The target was RsmD, the 16S rRNA (guanine(966)-N(2))-methyltransferase, from the Bacteroidota/Chlorobiota group.

Target sequence: MRIITGKLKGRQVRTTKGQQVRPTTDRTKESIFNVIEARLYMDGSMVLDLFAGSGNLGIEAISRGSKHLIAVDKNPTNIKQIDKNAERLGIDHQVRTVCTDVLQYLDGMPIPHHFIFCDPPYQYPQVDELIDKVLNEGWLADSGWFIFEHDIRHDFDDHPNCFFTKRYGRTYVSIFQKHPVDSDTDS

Starting nanobody (VHH): QVQLQESGGGSVQAGGSLKLSCAASGRSISNFIVGWFRQAPGQDREFVATITVDGSTYYADSVKGRFTISRDNAKNTGYLQMNSLKPEDTAVYYCAAVTPFSDDSPYIEQYWGQGTQVTVSS

This is the structural model for those sequences.
Amino acid sequence: MRIITGKLKGRQVRTTKGQQVRPTTDRTKESIFNVIEARLYMDGSMVLDLFAGSGNLGIEAISRGSKHLIAVDKNPTNIKQIDKNAERLGIDHQVRTVCTDVLQYLDGMPIPHHFIFCDPPYQYPQVDELIDKVLNEGWLADSGWFIFEHDIRHDFDDHPNCFFTKRYGRTYVSIFQKHPVDSDTDS
Amino acid sequence: QVQLQESGGGSVQAGGSLKLSCAASGRSISNFIVGWFRQAPGQDREFVATITVDGSTYYADSVKGRFTISRDNAKNTGYLQMNSLKPEDTAVYYCAAVTPFSDDSPYIEQYWGQGTQVTVSS
Repeated sequence: MRIITGKLKGRQVRTTKGQQVRPTTDRTKESIFNVIEARLYMDGSMVLDLFAGSGNLGIEAISRGSKHLIAVDKNPTNIKQIDKNAERLGIDHQVRTVCTDVLQYLDGMPIPHHFIFCDPPYQYPQVDELIDKVLNEGWLADSGWFIFEHDIRHDFDDHPNCFFTKRYGRTYVSIFQKHPVDSDTDS
Repeated sequence: QVQLQESGGGSVQAGGSLKLSCAASGRSISNFIVGWFRQAPGQDREFVATITVDGSTYYADSVKGRFTISRDNAKNTGYLQMNSLKPEDTAVYYCAAVTPFSDDSPYIEQYWGQGTQVTVSS
């Protein structure tokens, strides 16, 4: 996986063996960050990457000016890979990894983040609980975005906090904000 | 260094009230997030409530409407008002304080108190 833009542009984020490396993954990442940067500044932002895998999205955010990344994954091989990538890229001082179950992590002391990326494994059963904790238990900053990757089995178009959904091949990305979409005070 | 000391625990009958305090010393915690957790014997520690630097509050579903977290930055103290107490609220209650992030490091300074016992009898 290649870092698309920012201070680490063109550098590689190495993935674990057996991770699906798809050509559309880079296009999906580019589109996600285009949507973010069309509306928000990433400079100085705090990033949480849930089910982080290789840390690809979180590291891209750091490259684009985010200040700190917390990457959560229960697989120690993924955590080691994120740590290696951060060290290789010279950003280990900006990255903290946590090797634990994501819902267990979210039962801890909440720390507000401006961007939360979340790409759970196929058929993850507690999607509704996960979204509720992120939106309502102090993990999302007031102006923050929760960026959730899913498949067609989930539809968030009528969720009051969801303001964006787009399809990228077999993957969907839905973006949630802390306050309901139809607030008349957002003018 | 920050040291946190809980007080206000004790025994109360169901339906009663207690107010817990979390006094901080060593440094001001005005830029910290303050939280309360509890642990009953043989169970995992459970989130109860948190209050952010800007005063936003969050509660576990089991305590919503009964508990109120607050803070007084001038006294360097956090509070948990516990109303309509139930036997299920029996636990050791811990105060925690955490910085959001430092400008120089992704490491988060996190401090815990020693705990105060709350016992709710039928």

The site spanned a largely nonpolar target loop at G108–P112, a strand face around H68 and I70, and a more polar edge near E137, G138 and K178. Numbering runs sequentially along each chain, with no antibody scheme. All structures and binding effects here are model predictions, and experiments might show otherwise. Each design was compared with its parent, the best design up to that point.

## Design 1: S105V/I108V

The CDR3 swaps S105V/I108V ranked lower than the starting nanobody. Binder S105 had made a backbone hydrogen bond to target H68, and binder I108 had packed on target I111. The variant could not be placed with confidence, so neither swap could be singled out.

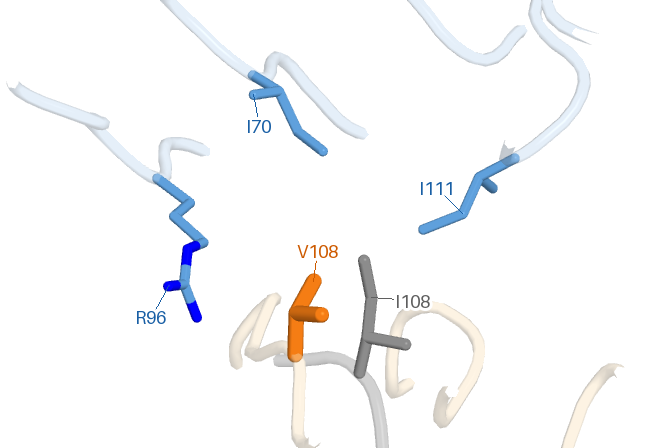
I108V near target I70, R96 and I111, with the old side chain in gray, the new one in orange and target residues in blue. These views use one predicted model apiece and draw its polar contacts as dashes; the text follows the consensus of the predictions, so the two can differ.

## Design 2: Y58Q

Y58Q, in CDR2, was predicted to bind better and became the parent. The tyrosine had rested against target E137, G138 and K178, hydrogen bonding to the lysine. Glutamine kept a bond to K178 and added one to the target's N136 backbone, although binder F47 lost contact with target P110. A flexible amide may suit this polar edge better than a rigid ring.

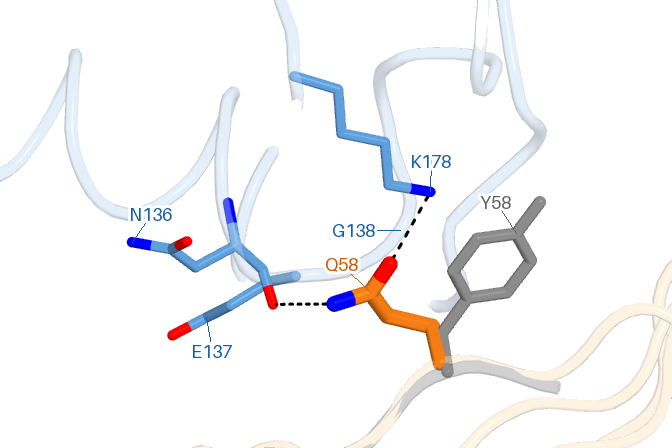
Y58Q with target N136, E137, G138 and K178, the old binder laid onto the new pose.

## Design 3: F101W/Y107S

With F101W/Y107S in CDR3, the design ranked far higher, and both swaps were carried forward. Binder F101 had packed on target H68 and I70, while the larger tryptophan also covered L69 and H93–R96. Binder Y107 had only grazed target R96, and serine made no lasting contact. Elsewhere, binder Q110 gained a hydrogen bond to the target's M109 backbone, and binder F37 left target G108. The indole's wider coverage is the likelier cause, but the swaps were not separated.

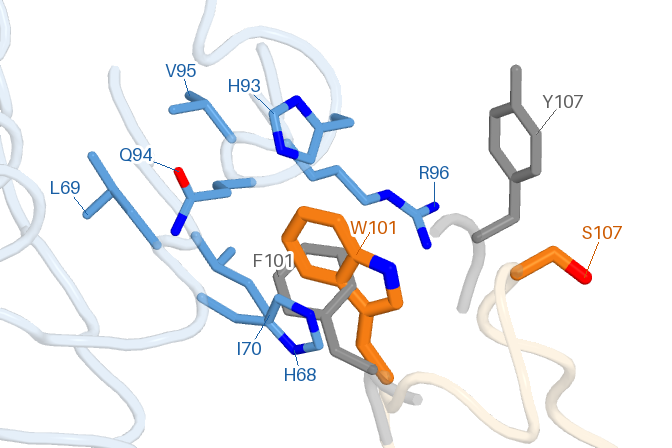
F101W/Y107S with target H68, L69, I70 and H93–R96.

## Design 4: I33Y/Q110M

I33Y/Q110M was predicted to bind far worse. In the parent, I33 of CDR1 lay against target M109 and I111, and Q110 of CDR3 packed on M109 and bonded to its backbone. No reliable pose emerged for the variant. Tyrosine may have crowded the loop, and methionine lacks the amide that glutamine offers for hydrogen bonding.

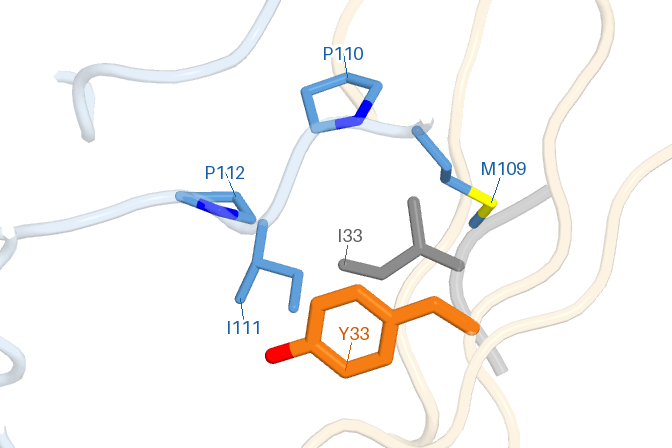
I33Y beside target M109–P112.

## Design 5: D103Y

D103Y, in CDR3, ranked below the parent. The aspartate had formed a salt bridge with target K67, whereas tyrosine merely packed against it. Losing the charge pair probably outweighed the contact made by the ring.

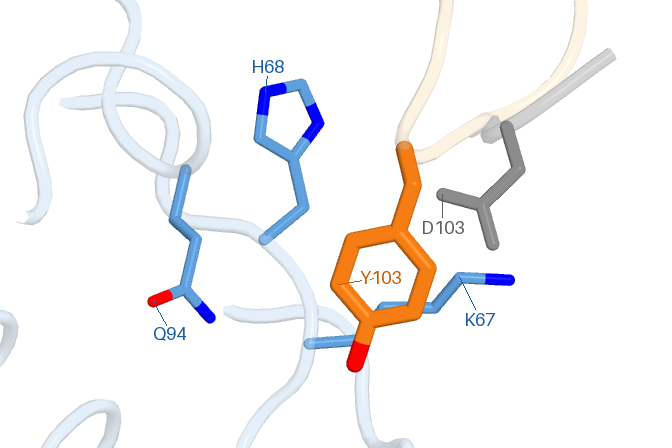
D103Y near target K67, H68 and Q94.

## Design 6: S102T

The CDR3 swap S102T ranked about level with the parent and was not kept. Serine and threonine both just brushed target H68, so the added methyl group apparently had little to engage.

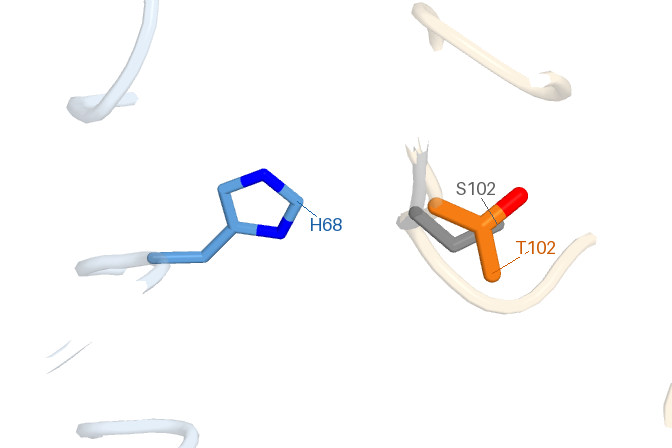
S102T beside target H68.

## Design 7: T99D

For T99D, in CDR3, predicted binding was far better, and this design became the parent. Threonine had scarcely touched target I111 and aspartate had no steady partner on the target, so direct contacts did not explain the gain. Elsewhere, binder P100 now packed on target I111, binder W101 hydrogen bonded to target H68, and binder Q58 bonded to the target's L140 backbone. Aspartate may have favored a CDR3 shape that seated the nanobody better.

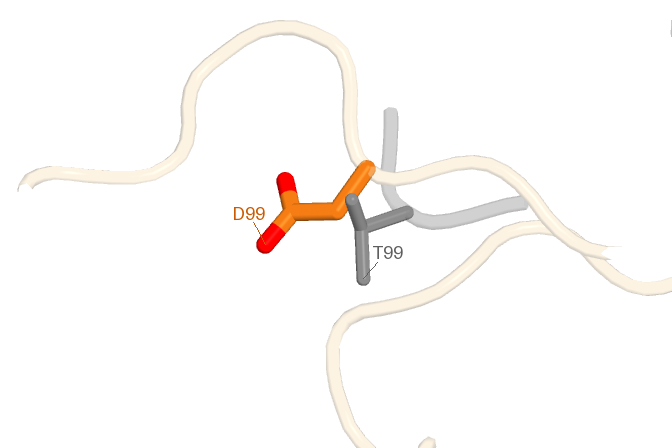
T99D, with no target residue close enough to be drawn.

## Design 8: I33P/A96L

I33P/A96L ranked far lower. Binder I33 had contacted target M109 and I111, and A96, at the base of CDR3, had also packed on M109. The modelled complex was too uncertain to show new contacts. Proline could have distorted the strand leaving CDR1, or leucine could have overfilled the space beside M109.

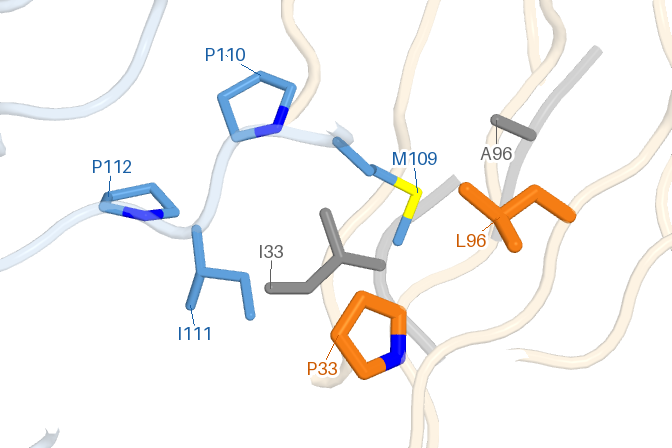
I33P/A96L with target M109–P112.

## Design 9: Q58D

Q58D left predicted binding about the same, and glutamine was retained. Binder Q58 had packed on target G138 and K178, with hydrogen bonds to K178 and the L140 backbone. Aspartate stayed against G138 and formed a salt bridge with K178, but lost the backbone bond. The charge pair plausibly offset that loss.

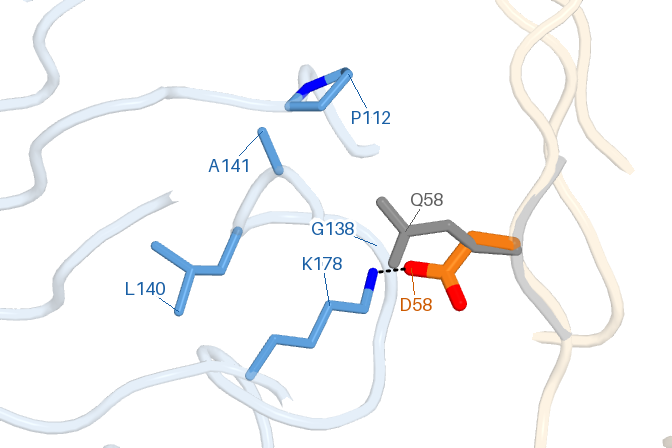
Q58D among target P112, G138, L140, A141 and K178.

## Design 10: I33L/V98I

The pair I33L/V98I, in CDR1 and CDR3, ranked far below the parent. Both original residues had packed on target M109 and I111. Binder I98 still did, but binder L33 exchanged M109 for P112. Binder Q110 also lost its packing on target G108, while binder F47 reached target G138. Such conservative swaps faring so poorly suggests a tight fit around this loop, though either could have been responsible.

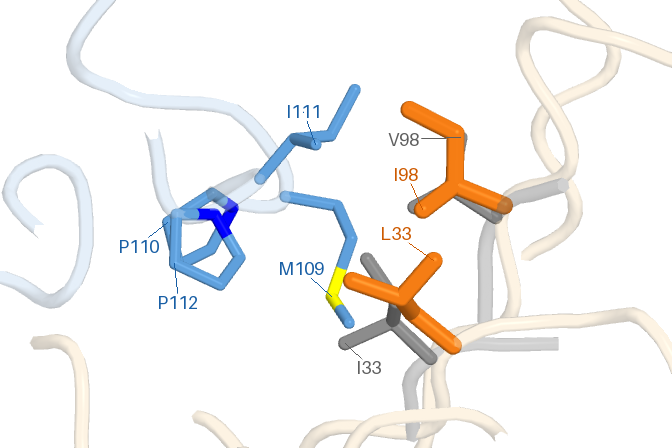
I33L/V98I against target M109–P112.

## Design 11: G35Y/S102K

G35Y/S102K was predicted to bind much worse. G35 of CDR1 had lightly touched target M109, and S102 of CDR3 had been at the fringe of target R96. The variant found no dependable pose. A ring in place of glycine may have blocked the approach of M109, and lysine may have been repelled by the arginine.

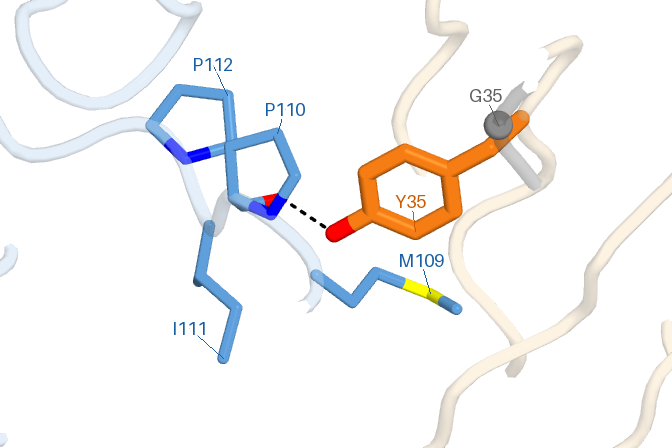
G35Y near target M109–P112.

## Design 12: I33W

On its own, I33W ranked far lower. Where isoleucine had packed on target M109 and I111, tryptophan met I111 and P112. Binder T52 lost its contact with P112, binder Q58 gained one, and binder F47 picked up target G138. Leucine had also given up M109, which suggests that isoleucine's particular shape mattered here more than hydrophobic bulk.

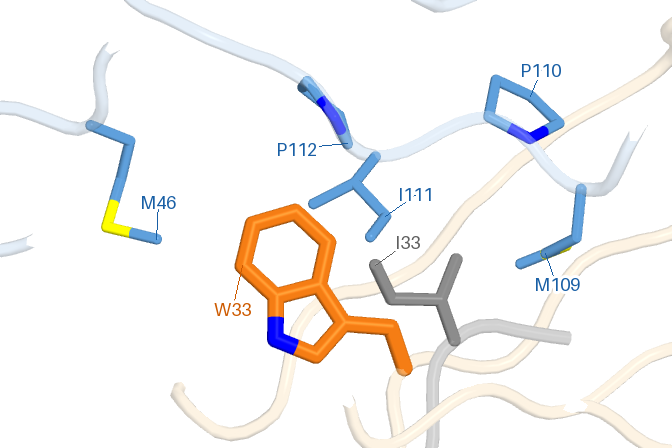
I33W with target M46 and M109–P112.

## Design 13: I33W/P106Y

Combining I33W with P106Y in CDR3 gave far worse predicted binding than the parent. The pose shifted, and binder W33 lay on target M46 and I111, without isoleucine's contact to M109. Binder P106 had made a backbone hydrogen bond to target R96, whereas tyrosine packed on target C99. Binder R45 lost its bond to the target's D107 backbone, among other rearrangements. Since I33W was already costly alone, the effect of P106Y remained unclear.

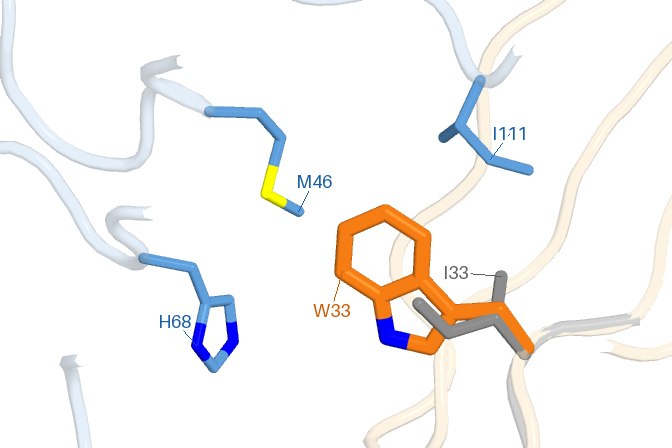
I33W with target M46, H68 and I111, the old binder laid onto the new pose.

## Design 14: I108S

I108S, in CDR3, ranked much lower. Isoleucine had packed on target I70 and R96, but serine hardly reached R96. Binder W101 also lost its hydrogen bond to target H68 and its contact with Q94, while binder Q58 switched its backbone partner from target L140 to N136. The isoleucine probably both covered nonpolar surface and helped brace the tryptophan's loop.

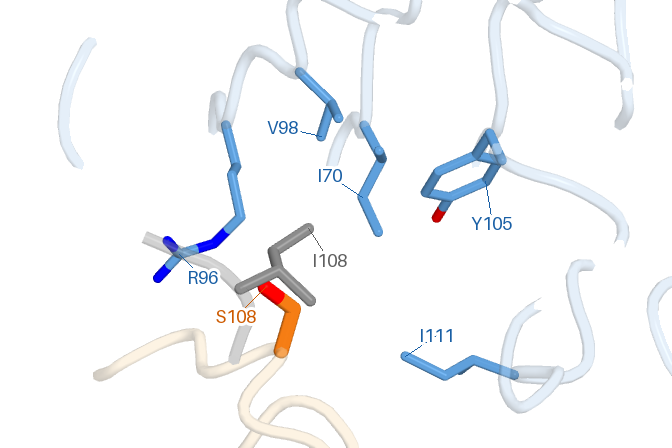
I108S near target I70, R96, V98, Y105 and I111.

## Design 15: Q58Y/W101P

Q58Y/W101P was predicted to bind worse. The restored binder Y58 packed on target P112, G138, A141 and K178 but made none of glutamine's hydrogen bonds. Binder P101 kept target M46, H68 and I70, while losing tryptophan's reach to L69 and Q94–R96 and its bond to H68. Either loss could have contributed.

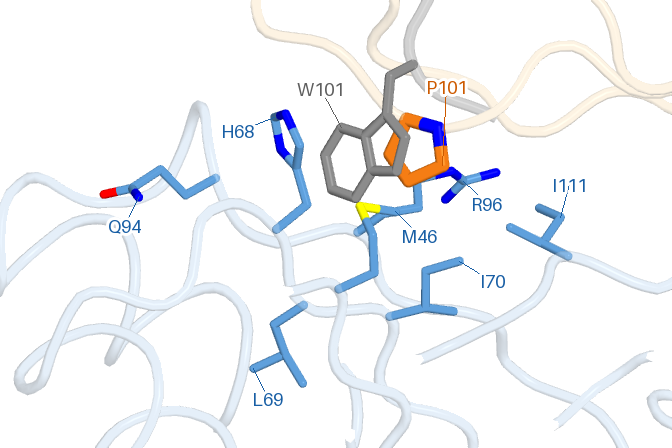
W101P with target M46, H68, L69, I70, Q94, R96 and I111.

## Design 16: W101L

W101L ranked far lower than the parent. Of the broad target patch under the tryptophan, leucine touched only M46 and H68, and the hydrogen bond to H68 disappeared. This supports a need for the indole's size and perhaps its NH group. Why the proline-containing design had fallen less was not clear from the contacts.

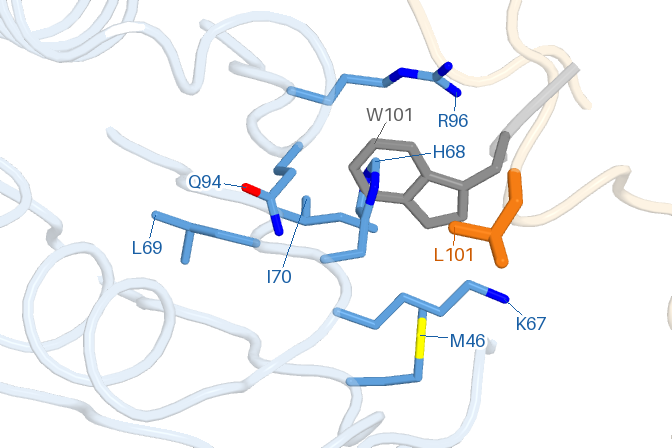
W101L with target M46, K67–I70, Q94 and R96.

## Design 17: T52M

With T52M in CDR2, the nanobody was predicted to bind far worse. Both threonine and methionine packed on target P112, and binder F47 gained contact with target G138. These contacts did not account for the drop, although the longer side chain may have fitted poorly beside the proline.

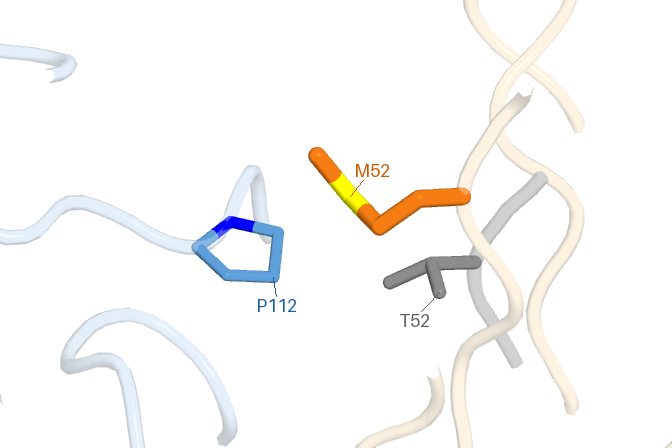
T52M beside target P112.

## Overall best design

Design 7, carrying Y58Q/T99D/F101W/Y107S, was the best overall. It ranked far above the starting nanobody, and its predicted interface was confident.

Final sequence: QVQLQESGGGSVQAGGSLKLSCAASGRSISNFIVGWFRQAPGQDREFVATITVDGSTQYADSVKGRFTISRDNAKNTGYLQMNSLKPEDTAVYYCAAVDPWSDDSPSIEQYWGQGTQVTVSS

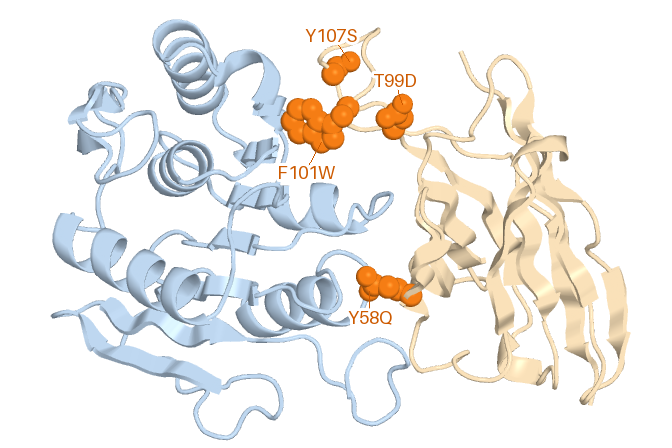
The whole final complex, with the target in pale blue, the binder in pale orange and side chains that differ from the start as orange spheres.

## What the target wants

On the target's strand face, the predictions favored a broad aromatic side chain at binder position 101, with tryptophan spanning target M46, H68–I70 and Q94–R96. Binder I108 supplied nonpolar packing alongside it, and the backbone of binder P100, S105 and P106 hydrogen bonded to target R96. Aspartate was favored at binder 99, apparently indirectly, and at 103, where it could pair with target K67.

Around the target's G108–P112 loop, the predictions favored the original close fit: binder I33, A96 and V98 against M109, T52 against P112, and Q110 bonded to the M109 backbone. Framework residues F37, R45, F47 and W112 completed that side of the interface. At the polar edge, binder 58 did best with a side chain able to engage target K178, with glutamine and aspartate about equal.

The predictions argued against replacing binder I33, lengthening T52, shrinking W101 or I108, or removing the charge of D103. Larger side chains at binder 35, 96 and 98 also appeared only in much lower-ranked designs, though always alongside another swap.